The target is a helix-turn-helix domain-containing protein from Tsukamurella, a member of a fold family best known for binding DNA. The binder is an antibody Fv, a heavy-chain and a light-chain variable domain. Every structure and every effect on binding described here was computed; none was measured at the bench.

Target sequence: MTTSSLGAPRVLLSAKQLEQRYGISVNTWRYWRQCGTGPAAVVLGKRKILYDVDVVERWIAARSEQETA
Starting design, heavy chain then light chain: VH: QVQLVQSGAEVKKPGSSVKVSCKASGGSISFYPVGWVRQAPGQGLEWVGSVIPFRDATNYARKFQGRVTITADKSSNIAYMELTSLRFEDTAVYYCARDGVELDLGTGRYHAPPLGVWGQGTTVTVSS VL: QSALTQPPSASGSPGQSVTISCTGTYNNDIDFDFVSWYQQHAGKVPKLMIFEVNKRPSGVPDRFSGSKSGNTASLTVSGLQAEDEADYYCSSLDSSTRVRVFGGGTKLTVL

Computed backbone of the complex, before any changes:
């Protein structure tokens, strides 16, 4: 995972871009948002839902640490 | 893959409490909602609530708020549902369930089918 | 009292098709993009048959299919077989409360 320095621009991705990046379907990202289990989203305007890459990567890392159980 | 094994049947008196456990093996409960569904004799499926273990968050059906507590112990991979002030109408089979994981071979994408994995159920009988 | 309404029963003969409906009542925020269907044989644990309206989990025969139109989701069982006799439940999330809802269930009888 590439870390950004403080003050660098945030990289925001749509659910479609998350699908392309991580191989998890658009509707799974949307479902996880409705359940409250997915990474925190950024809401722009009334209907634009985006995800901060650093937030998604931390969310993934937390899952990976838990899989040792 | 992931399996959910629940604690054994319980016989309880009205006004008492019950705590049902749900142990996962072959996969973690930490990142998935663990839901609880009950079914009274001859009745349909009824949602009780869920816990999201890595967020320490819960969602309870309104009918059970104030009487139910759903928790998870991430280190032991066990979820619990506790129901207090038991009534005769709480007699039911109580299931735990977790979302599944599916690879769609047509698209190559992963999905999380809702309540794709179920425990065997725990019969709770409330009788005097 | 469920926000999702199903007919209490449905029936068909072997080889026929049967469709079971699941309709949202007014004043709910059920997201019909995430309807799932569960099969339960008498005395058995429920099994997921359909999710995301029309997707089948691995191991579910393609004679089980799903669709939606407006405020109604449908499960269709084609090529009906005796083993399809079971109770069927639809389910989804209320998007405003994040609480899951089940329909009242439909008993499918194979004649």
């Amino acid at each position: 995972m590439t870390t950004s320095s403080l003050g660098a621009p945030r990289v925001l991705l749509s659910a479609k871009q998350l699908e392309q990046r991580y191989g998890i379907s658009v509707n799974t990202w949307r479902y996880w948002r409705q359940c409250g289990t997915g990474p925190a989203a950024v809401v722009l305007g009334k209907r634009k839902i985006l995800y901060d890459v650093d937030v998604v990567e931390r969310w993934i890392a937390a899952r990976s640490e838990q899989e040792t159980a | 893959q992931v399996q959910l094994v629940q604690s054994g049947a319980e016989v309880k008196k009205p006004g008492s409490s019950v705590k049902v456990s749900c142990k996962a093996s072959g996969g973690s409960i930490s990142f998935y909602p663990v839901g609880w569904v009950r079914q009274a004799p001859g009745q349909g499926l009824e949602w009780v609530g869920s816990v999201i273990p890595f967020r320490d968050a819960t969602n309870y059906a309104r009918k059970f708020q104030g009487r139910v507590t759903i928790t998870a112990d991430k280190s032991s991979n066990i979820a619990y549902m506790e129901l207090t002030s038991l009534r005769f109408e709480d007699t039911a089979v109580y299931y735990c369930a977790r979302d599944g994981v599916e690879l769609d071979l047509g698209t190559g994408r992963y999905h999380a089918p809702p309540l794709g994995v179920w425990g065997q159920g725990t019969t709770v009988t409330v009788s005097s | 009292q469920s926000a999702l309404t199903q007919p209490p029963s449905a029936s068909g003969s072997p080889g026929q098709s049967v469709t079971i409906s699941c309709t949202g009542t007014y004043n709910n925020d059920i997201d019909f993009d995430f309807v799932s269907w569960y099969q339960q044989h008498a005395g058995k644990v429920p099994k997921l048959m359909i999710f995301e309206v029309n997707k089948r989990p691995s191991g579910v025969p393609d004679r089980f299919s799903g669709s939606k139109s407006g405020n109604t989701a449908s499960l269709t069982v084609s090529g009906l077989q005796a083993e399809d006799e079971a109770d069927y439940y639809c389910s989804s999330l209320d998007s405003s409360t994040r609480v899951r809802v089940f329909g009242g269930g439909t008993k499918l009888t194979v004649l």

Residues are numbered sequentially along each chain as shown, not by an antibody numbering scheme. The site on the target combined helical surface (Glu19 and Gln20, the stretch from Asn27 to Cys35, and Trp59 to Glu67) with two loops, Gly23 to Ser25 and Gly36 to Gly38. In the starting model, heavy-chain CDR-H1 and CDR-H2 covered Trp59 and the Gly36 loop, CDR-H3 ran along the Gly23 loop, and the light chain gathered around Asn27, Arg30, Tyr31 and Gln34. Each variant below was compared with the best design so far, called the parent.

The first variant carried three changes: heavy-chain phenylalanine 31 to leucine, light-chain phenylalanine 34 to proline, and light-chain leucine 93 to phenylalanine. Heavy-chain Phe31 had rested on target Trp59, Ala62 and Arg63; light-chain Phe34 had lain among Asn27, Arg30, Tyr31 and Gln34; light-chain Leu93 had touched Tyr31. The variant ranked far worse in the predictions, and the parent was kept. The model gave no trustworthy placement of the binder, so no new contacts could be read. Loss of two aromatic rings from the interface may have contributed, but the three changes cannot be separated.

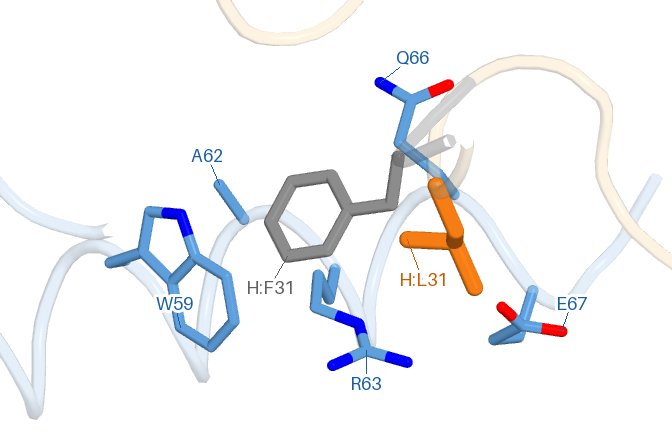
Heavy-chain phenylalanine 31 to leucine, with the old side chain gray, the new one orange and target Trp59, Ala62, Arg63, Gln66 and Glu67 blue, laid onto the parent's pose. The close-ups each come from a single predicted structure, whose polar contacts are dashed; the text goes by what most predictions agree on, which may be fewer bonds.

The next variant had a single change, light-chain aspartate 31 to asparagine. This CDR-L1 aspartate had hydrogen-bonded to target Gln34 and lain against it. Predicted affinity increased, and the variant became the new parent. Asn31 still lay against Gln34, although the hydrogen bond was absent from this model. A likely reason is charge: asparagine is close to aspartate in size but neutral, which may suit a neutral glutamine better.

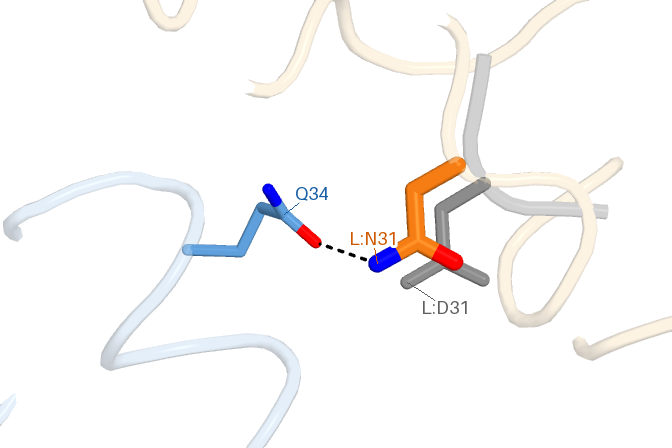
Light-chain aspartate 31 to asparagine, beside target Gln34.

Heavy-chain arginine 109 to lysine was tested alone. Arg109, in CDR-H3, had formed a salt bridge with target Glu19 and touched Gly23 and Ser25. The change was predicted to be tolerated, with binding about the same, and the parent stayed. Lys109 kept contact with all three residues but not the salt bridge, while heavy-chain Phe31 gained contact with Glu67. Lysine is also long and positively charged, which probably explains why so little changed.

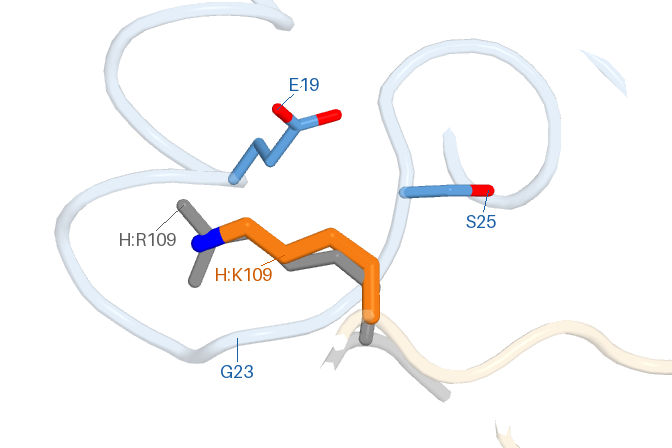
Heavy-chain arginine 109 to lysine, near target Glu19, Gly23 and Ser25.

Another single change took heavy-chain tyrosine 110 to phenylalanine. Tyr110 had paired backbone to backbone with target Gly23 and Ser25, and its side chain had covered Ile24. The change was predicted to be strongly damaging, so the parent was retained. The binder could not be positioned reliably, which leaves no new contacts to compare. Phenylalanine differs only by the missing hydroxyl, so that polar group presumably mattered, though the parent's listed contacts do not show how.

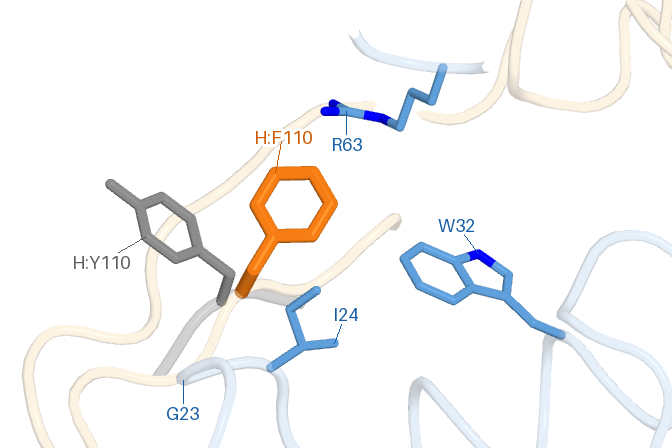
Heavy-chain tyrosine 110 to phenylalanine, laid onto the parent's pose, with target Gly23, Ile24, Trp32 and Arg63.

The same tyrosine 110 to phenylalanine change then appeared with two light-chain changes, phenylalanine 34 to tyrosine and serine 95 to threonine. In the parent, light-chain Phe34 still lay against Asn27, Arg30, Tyr31 and Gln34, and Ser95 hydrogen-bonded to Gln34. Computed binding went down sharply, and the parent was kept. Again the model offered no dependable pose. Because the heavy-chain change had done as badly alone, it could account for this result by itself; the light-chain changes remained unjudged.

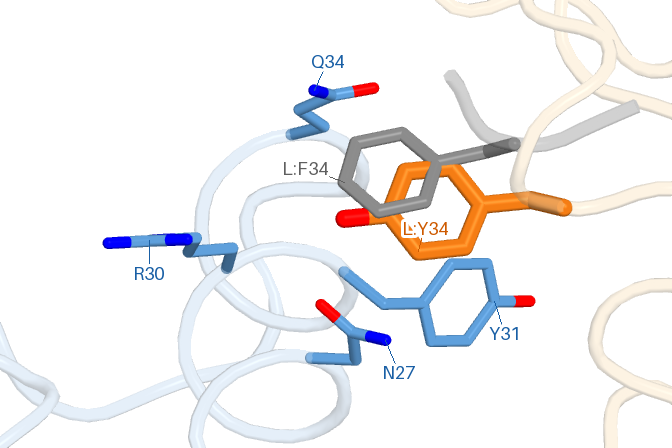
Light-chain phenylalanine 34 to tyrosine, with target Asn27, Arg30, Tyr31 and Gln34.

Light-chain phenylalanine 34 to tyrosine returned in a variant that also took heavy-chain tyrosine 32 to phenylalanine and light-chain glutamate 52 to glycine. Heavy-chain Tyr32 had made only slight contact with target Arg63, while light-chain Glu52 had lain against Asn27. The combination was predicted to destabilize the complex severely, and the parent stayed in place. No reliable pose emerged. Glycine has no side chain with which to reach Asn27, which may be part of the cause, but the changes were not isolated.

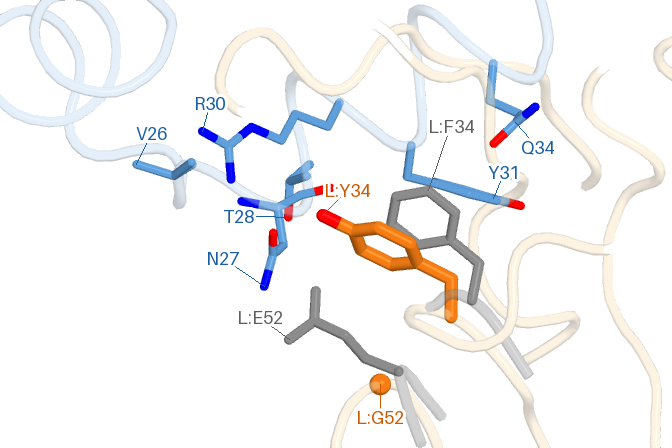
Light-chain phenylalanine 34 to tyrosine and glutamate 52 to glycine, laid onto the parent's pose, with target Val26, Asn27, Thr28, Arg30, Tyr31 and Gln34.

Three heavy-chain changes came next: phenylalanine 54 to tyrosine, arginine 55 to tyrosine, and leucine 105 to alanine. In CDR-H2, Phe54 had rested on target Thr37 and Trp59, and the Arg55 side chain had hydrogen-bonded to the backbone of Gly36 and Gly38. Leu105, in CDR-H3, had no steady target contact. The variant ranked better and became the new parent. Tyr54 now lay against Gln66 and Tyr55 against Thr37; heavy-chain Phe31 gained a backbone hydrogen bond to Thr37, and Pro33 reached Cys35. The Arg109 salt bridge with Glu19 was gone. Tyrosine, both aromatic and polar, plausibly suits this mixed surface, but credit belongs to the set.

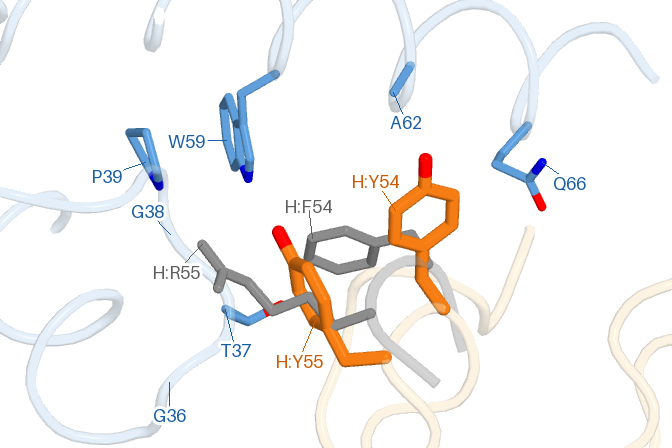
Heavy-chain arginine 55 to tyrosine and phenylalanine 54 to tyrosine, with target Gly36, Thr37, Gly38, Pro39, Trp59, Ala62 and Gln66.

From this parent, one variant combined heavy-chain tyrosine 55 to leucine with light-chain serine 95 to glutamate and arginine 98 to glutamine. Tyr55 had covered Thr37, Ser95 had just grazed Gln34, and the Arg98 side chain had hydrogen-bonded to the backbone of Arg33 and Gln34 while touching Cys35. Predicted affinity decreased greatly, and the parent was kept. Leu55 only brushed Gly36, and Glu95 and Gln98 made faint contact with Gln34. Heavy-chain Phe31 also lost Trp59, and Pro33 lost Cys35. Glutamine is shorter than arginine and uncharged, a likely handicap at position 98, though the shares are unknown.

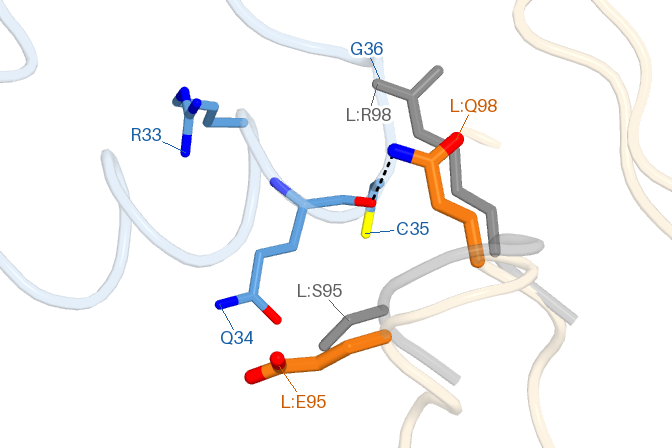
Light-chain arginine 98 to glutamine and serine 95 to glutamate, with target Arg33, Gln34, Cys35 and Gly36.

The following variant changed heavy-chain alanine 112 to serine, light-chain asparagine 31 to tryptophan, and light-chain glutamate 52 to glutamine. Ala112 had sat against Tyr31 and Trp32; Asn31, now modelled with a hydrogen bond to Gln34, also lay against it; Glu52 both hydrogen-bonded to and touched Asn27. The set was predicted to be damaging, and the parent remained. Ser112 kept Trp32 but lost Tyr31, Trp31 had no steady target contact, and Gln52 touched Asn27 without the hydrogen bond. Tryptophan may simply be too bulky for a place held by asparagine.

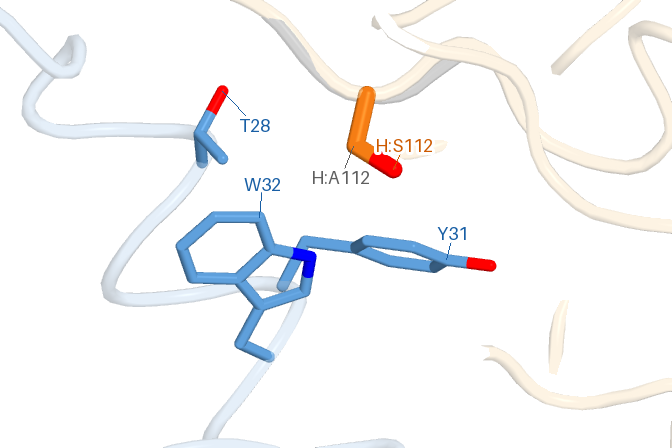
Heavy-chain alanine 112 to serine, with target Thr28, Tyr31 and Trp32.

Heavy-chain tyrosine 54 to threonine and histidine 111 to leucine were then joined with light-chain arginine 98 to lysine. Tyr54 had lain against Gln66, His111 had hydrogen-bonded to Ser25, and Arg98 had held the backbone of Arg33 and Gln34. The variant ranked far worse in the predictions, leaving the parent unchanged. With no believable pose, the new contacts are unknown. Leucine cannot form a side-chain hydrogen bond to Ser25 as histidine did, one possible factor among three.

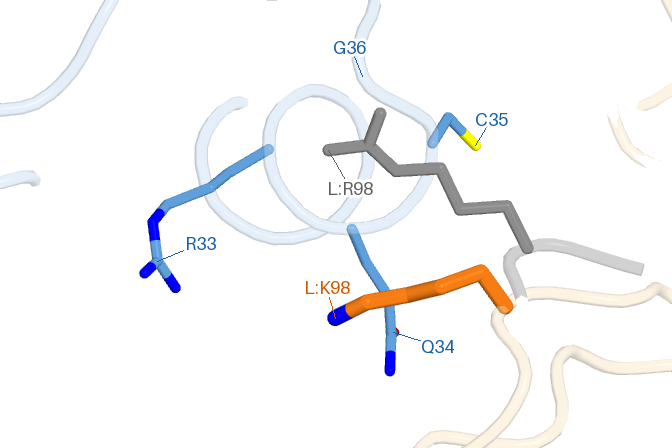
Light-chain arginine 98 to lysine, with target Arg33, Gln34, Cys35 and Gly36.

Light-chain asparagine 31 to histidine was made alone. Asn31 had hydrogen-bonded to Gln34 and rested on it. Computed binding went down, and the parent was kept. His31 still touched Gln34 but lacked the hydrogen bond. Its larger ring probably fitted less well than the compact amide.

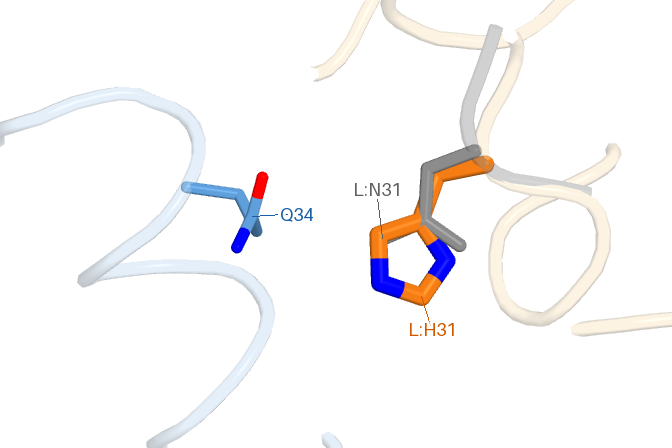
Light-chain asparagine 31 to histidine, beside target Gln34.

Three CDR-H3 changes followed: heavy-chain glycine 100 to aspartate, histidine 111 to arginine, and proline 113 to leucine. Only His111 had a steady target contact, its hydrogen bond to Ser25. Together the changes were predicted to be advantageous, and the variant became the new parent. Arg111 just grazed Ser25 and Thr28, while Asp100 and Leu113 had no steady contact. A backbone hydrogen bond to Thr28 passed from Tyr110 to Ala112. These contacts do not clearly explain the gain, and no single change can claim it.

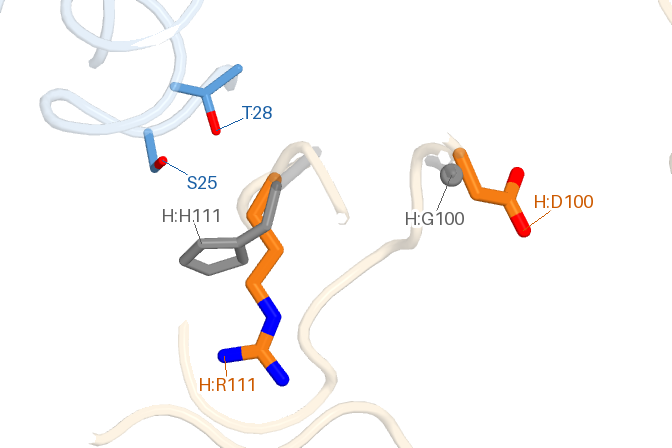
Heavy-chain histidine 111 to arginine and glycine 100 to aspartate, with target Ser25 and Thr28.

The next heavy-chain set was proline 33 to serine, glycine 108 to threonine, and alanine 112 to proline. Pro33 had rested on Cys35 and Thr37, and Gly108 had lightly touched Gly23. Ala112 had made its backbone hydrogen bond to Thr28 and lain against Thr28, Tyr31 and Trp32. The variant was predicted to destabilize the complex strongly, so the parent was retained. No pose could be trusted. Proline restricts the backbone, which may be costly at position 112, but the other two changes could have contributed.

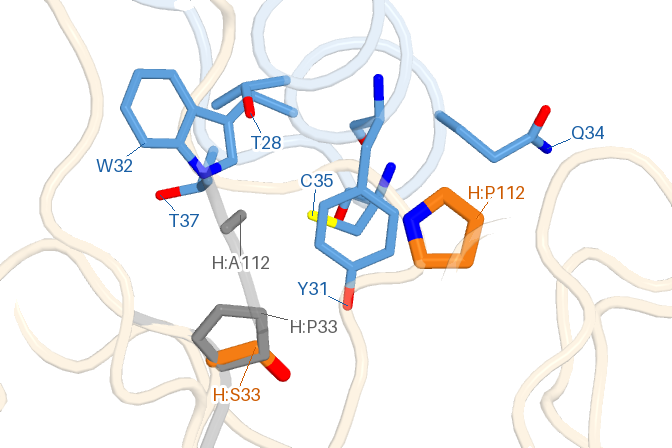
Heavy-chain alanine 112 to proline and proline 33 to serine, laid onto the parent's pose, with target Thr28, Tyr31, Trp32, Gln34, Cys35 and Thr37.

Heavy-chain proline 33 to asparagine, arginine 109 to serine, and tyrosine 110 to serine were tried together. Pro33 had the contacts just described, Arg109 had touched Glu19, Gly23 and Ser25, and Tyr110 had combined backbone pairing to Gly23 and Ser25 with cover over Ile24. Predicted binding was about the same, and the parent stayed. Asn33 made weaker contact with Cys35 and Thr37, and Phe31 lost its backbone hydrogen bond to Thr37. Ser109 hydrogen-bonded to Glu19, and Ser110 kept the backbone pairing but not the contact with Ile24. That retained pairing may have helped offset the losses.

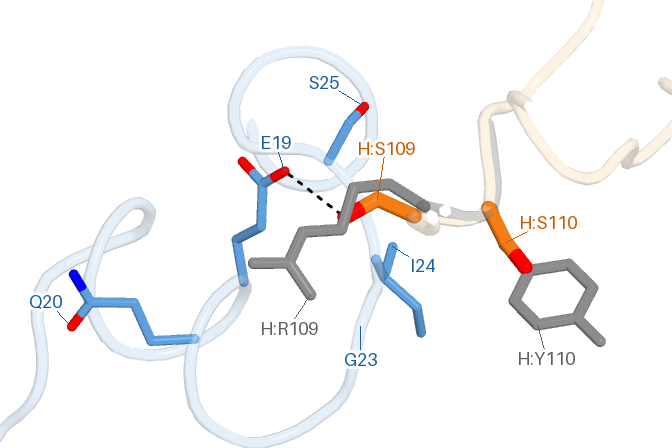
Heavy-chain arginine 109 to serine and tyrosine 110 to serine, with target Glu19, Gln20, Gly23, Ile24 and Ser25.

Another variant joined heavy-chain tyrosine 54 to asparagine and tyrosine 55 to serine with light-chain arginine 98 to tyrosine. Tyr54 had lain against Gln66, Tyr55 against Thr37, and Arg98 had hydrogen-bonded to the backbone of Gln34 while touching Cys35. Computed binding fell steeply, and the parent was kept. Asn54 hardly met Gln66, Ser55 had no steady contact, and Tyr98 touched Gln34 and Cys35 without the hydrogen bond. Heavy-chain Phe31 lost Trp59 and its bond to Thr37, and Pro33 lost Cys35. The smaller CDR-H2 side chains probably left surface uncovered, though position 98 changed too.

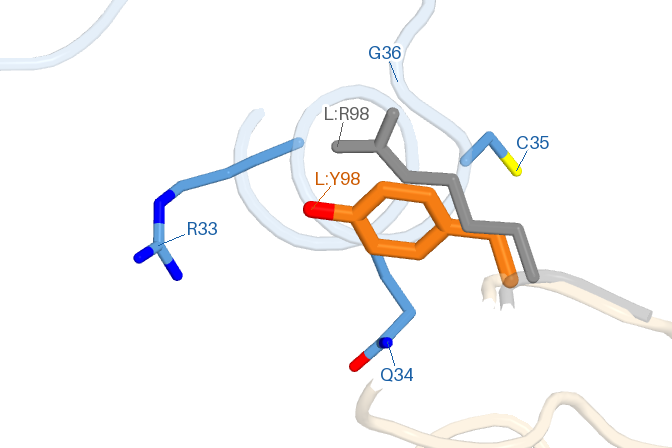
Light-chain arginine 98 to tyrosine, with target Arg33, Gln34, Cys35 and Gly36.

The overall best was therefore the variant with aspartate 100, arginine 111 and leucine 113 in the heavy chain, built on the earlier tyrosines 54 and 55, alanine 105 and light-chain asparagine 31. It ranked far better than the starting design in the predictions.

Final design, heavy chain then light chain: VH: QVQLVQSGAEVKKPGSSVKVSCKASGGSISFYPVGWVRQAPGQGLEWVGSVIPYYDATNYARKFQGRVTITADKSSNIAYMELTSLRFEDTAVYYCARDDVELDAGTGRYRALPLGVWGQGTTVTVSS VL: QSALTQPPSASGSPGQSVTISCTGTYNNDINFDFVSWYQQHAGKVPKLMIFEVNKRPSGVPDRFSGSKSGNTASLTVSGLQAEDEADYYCSSLDSSTRVRVFGGGTKLTVL

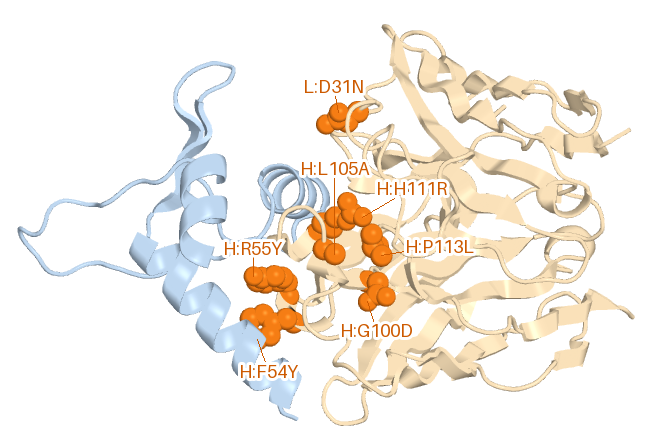
The whole final complex, with the target pale blue, the binder pale orange and the side chains that differ from the start shown as orange spheres.

What does this target want from a binder? The clearest evidence comes from single changes. At light-chain 31, facing Gln34, the predictions favor a compact, neutral amide: asparagine surpassed both aspartate and histidine. At heavy-chain 110, beside the Gly23 loop, they favor tyrosine over phenylalanine, although serine was tolerated in company. Heavy-chain 109 is more permissive: lysine was tolerated alone and serine within a set, so a salt bridge to Glu19 seems dispensable.

Other lessons are less certain because changes came together. Tyrosines at heavy-chain 54 and 55 are favored over the original phenylalanine and arginine, and smaller or purely aliphatic replacements appeared only in losing sets. Those sets also altered light-chain Arg98, where a long, charged side chain able to reach the target backbone looks worth keeping. Aromatic phenylalanine is the safer choice at heavy-chain 31 and light-chain 34, as is glutamate at light-chain 52, near Asn27. Heavy-chain 112 seems to want small, flexible alanine, not proline. Heavy-chain 33 can probably accept asparagine, and arginine at 111 did well with its partners. The predictions advise against bulk at light-chain 31, loss of the hydroxyl at heavy-chain 110, and several simultaneous changes among the residues that hold the interface.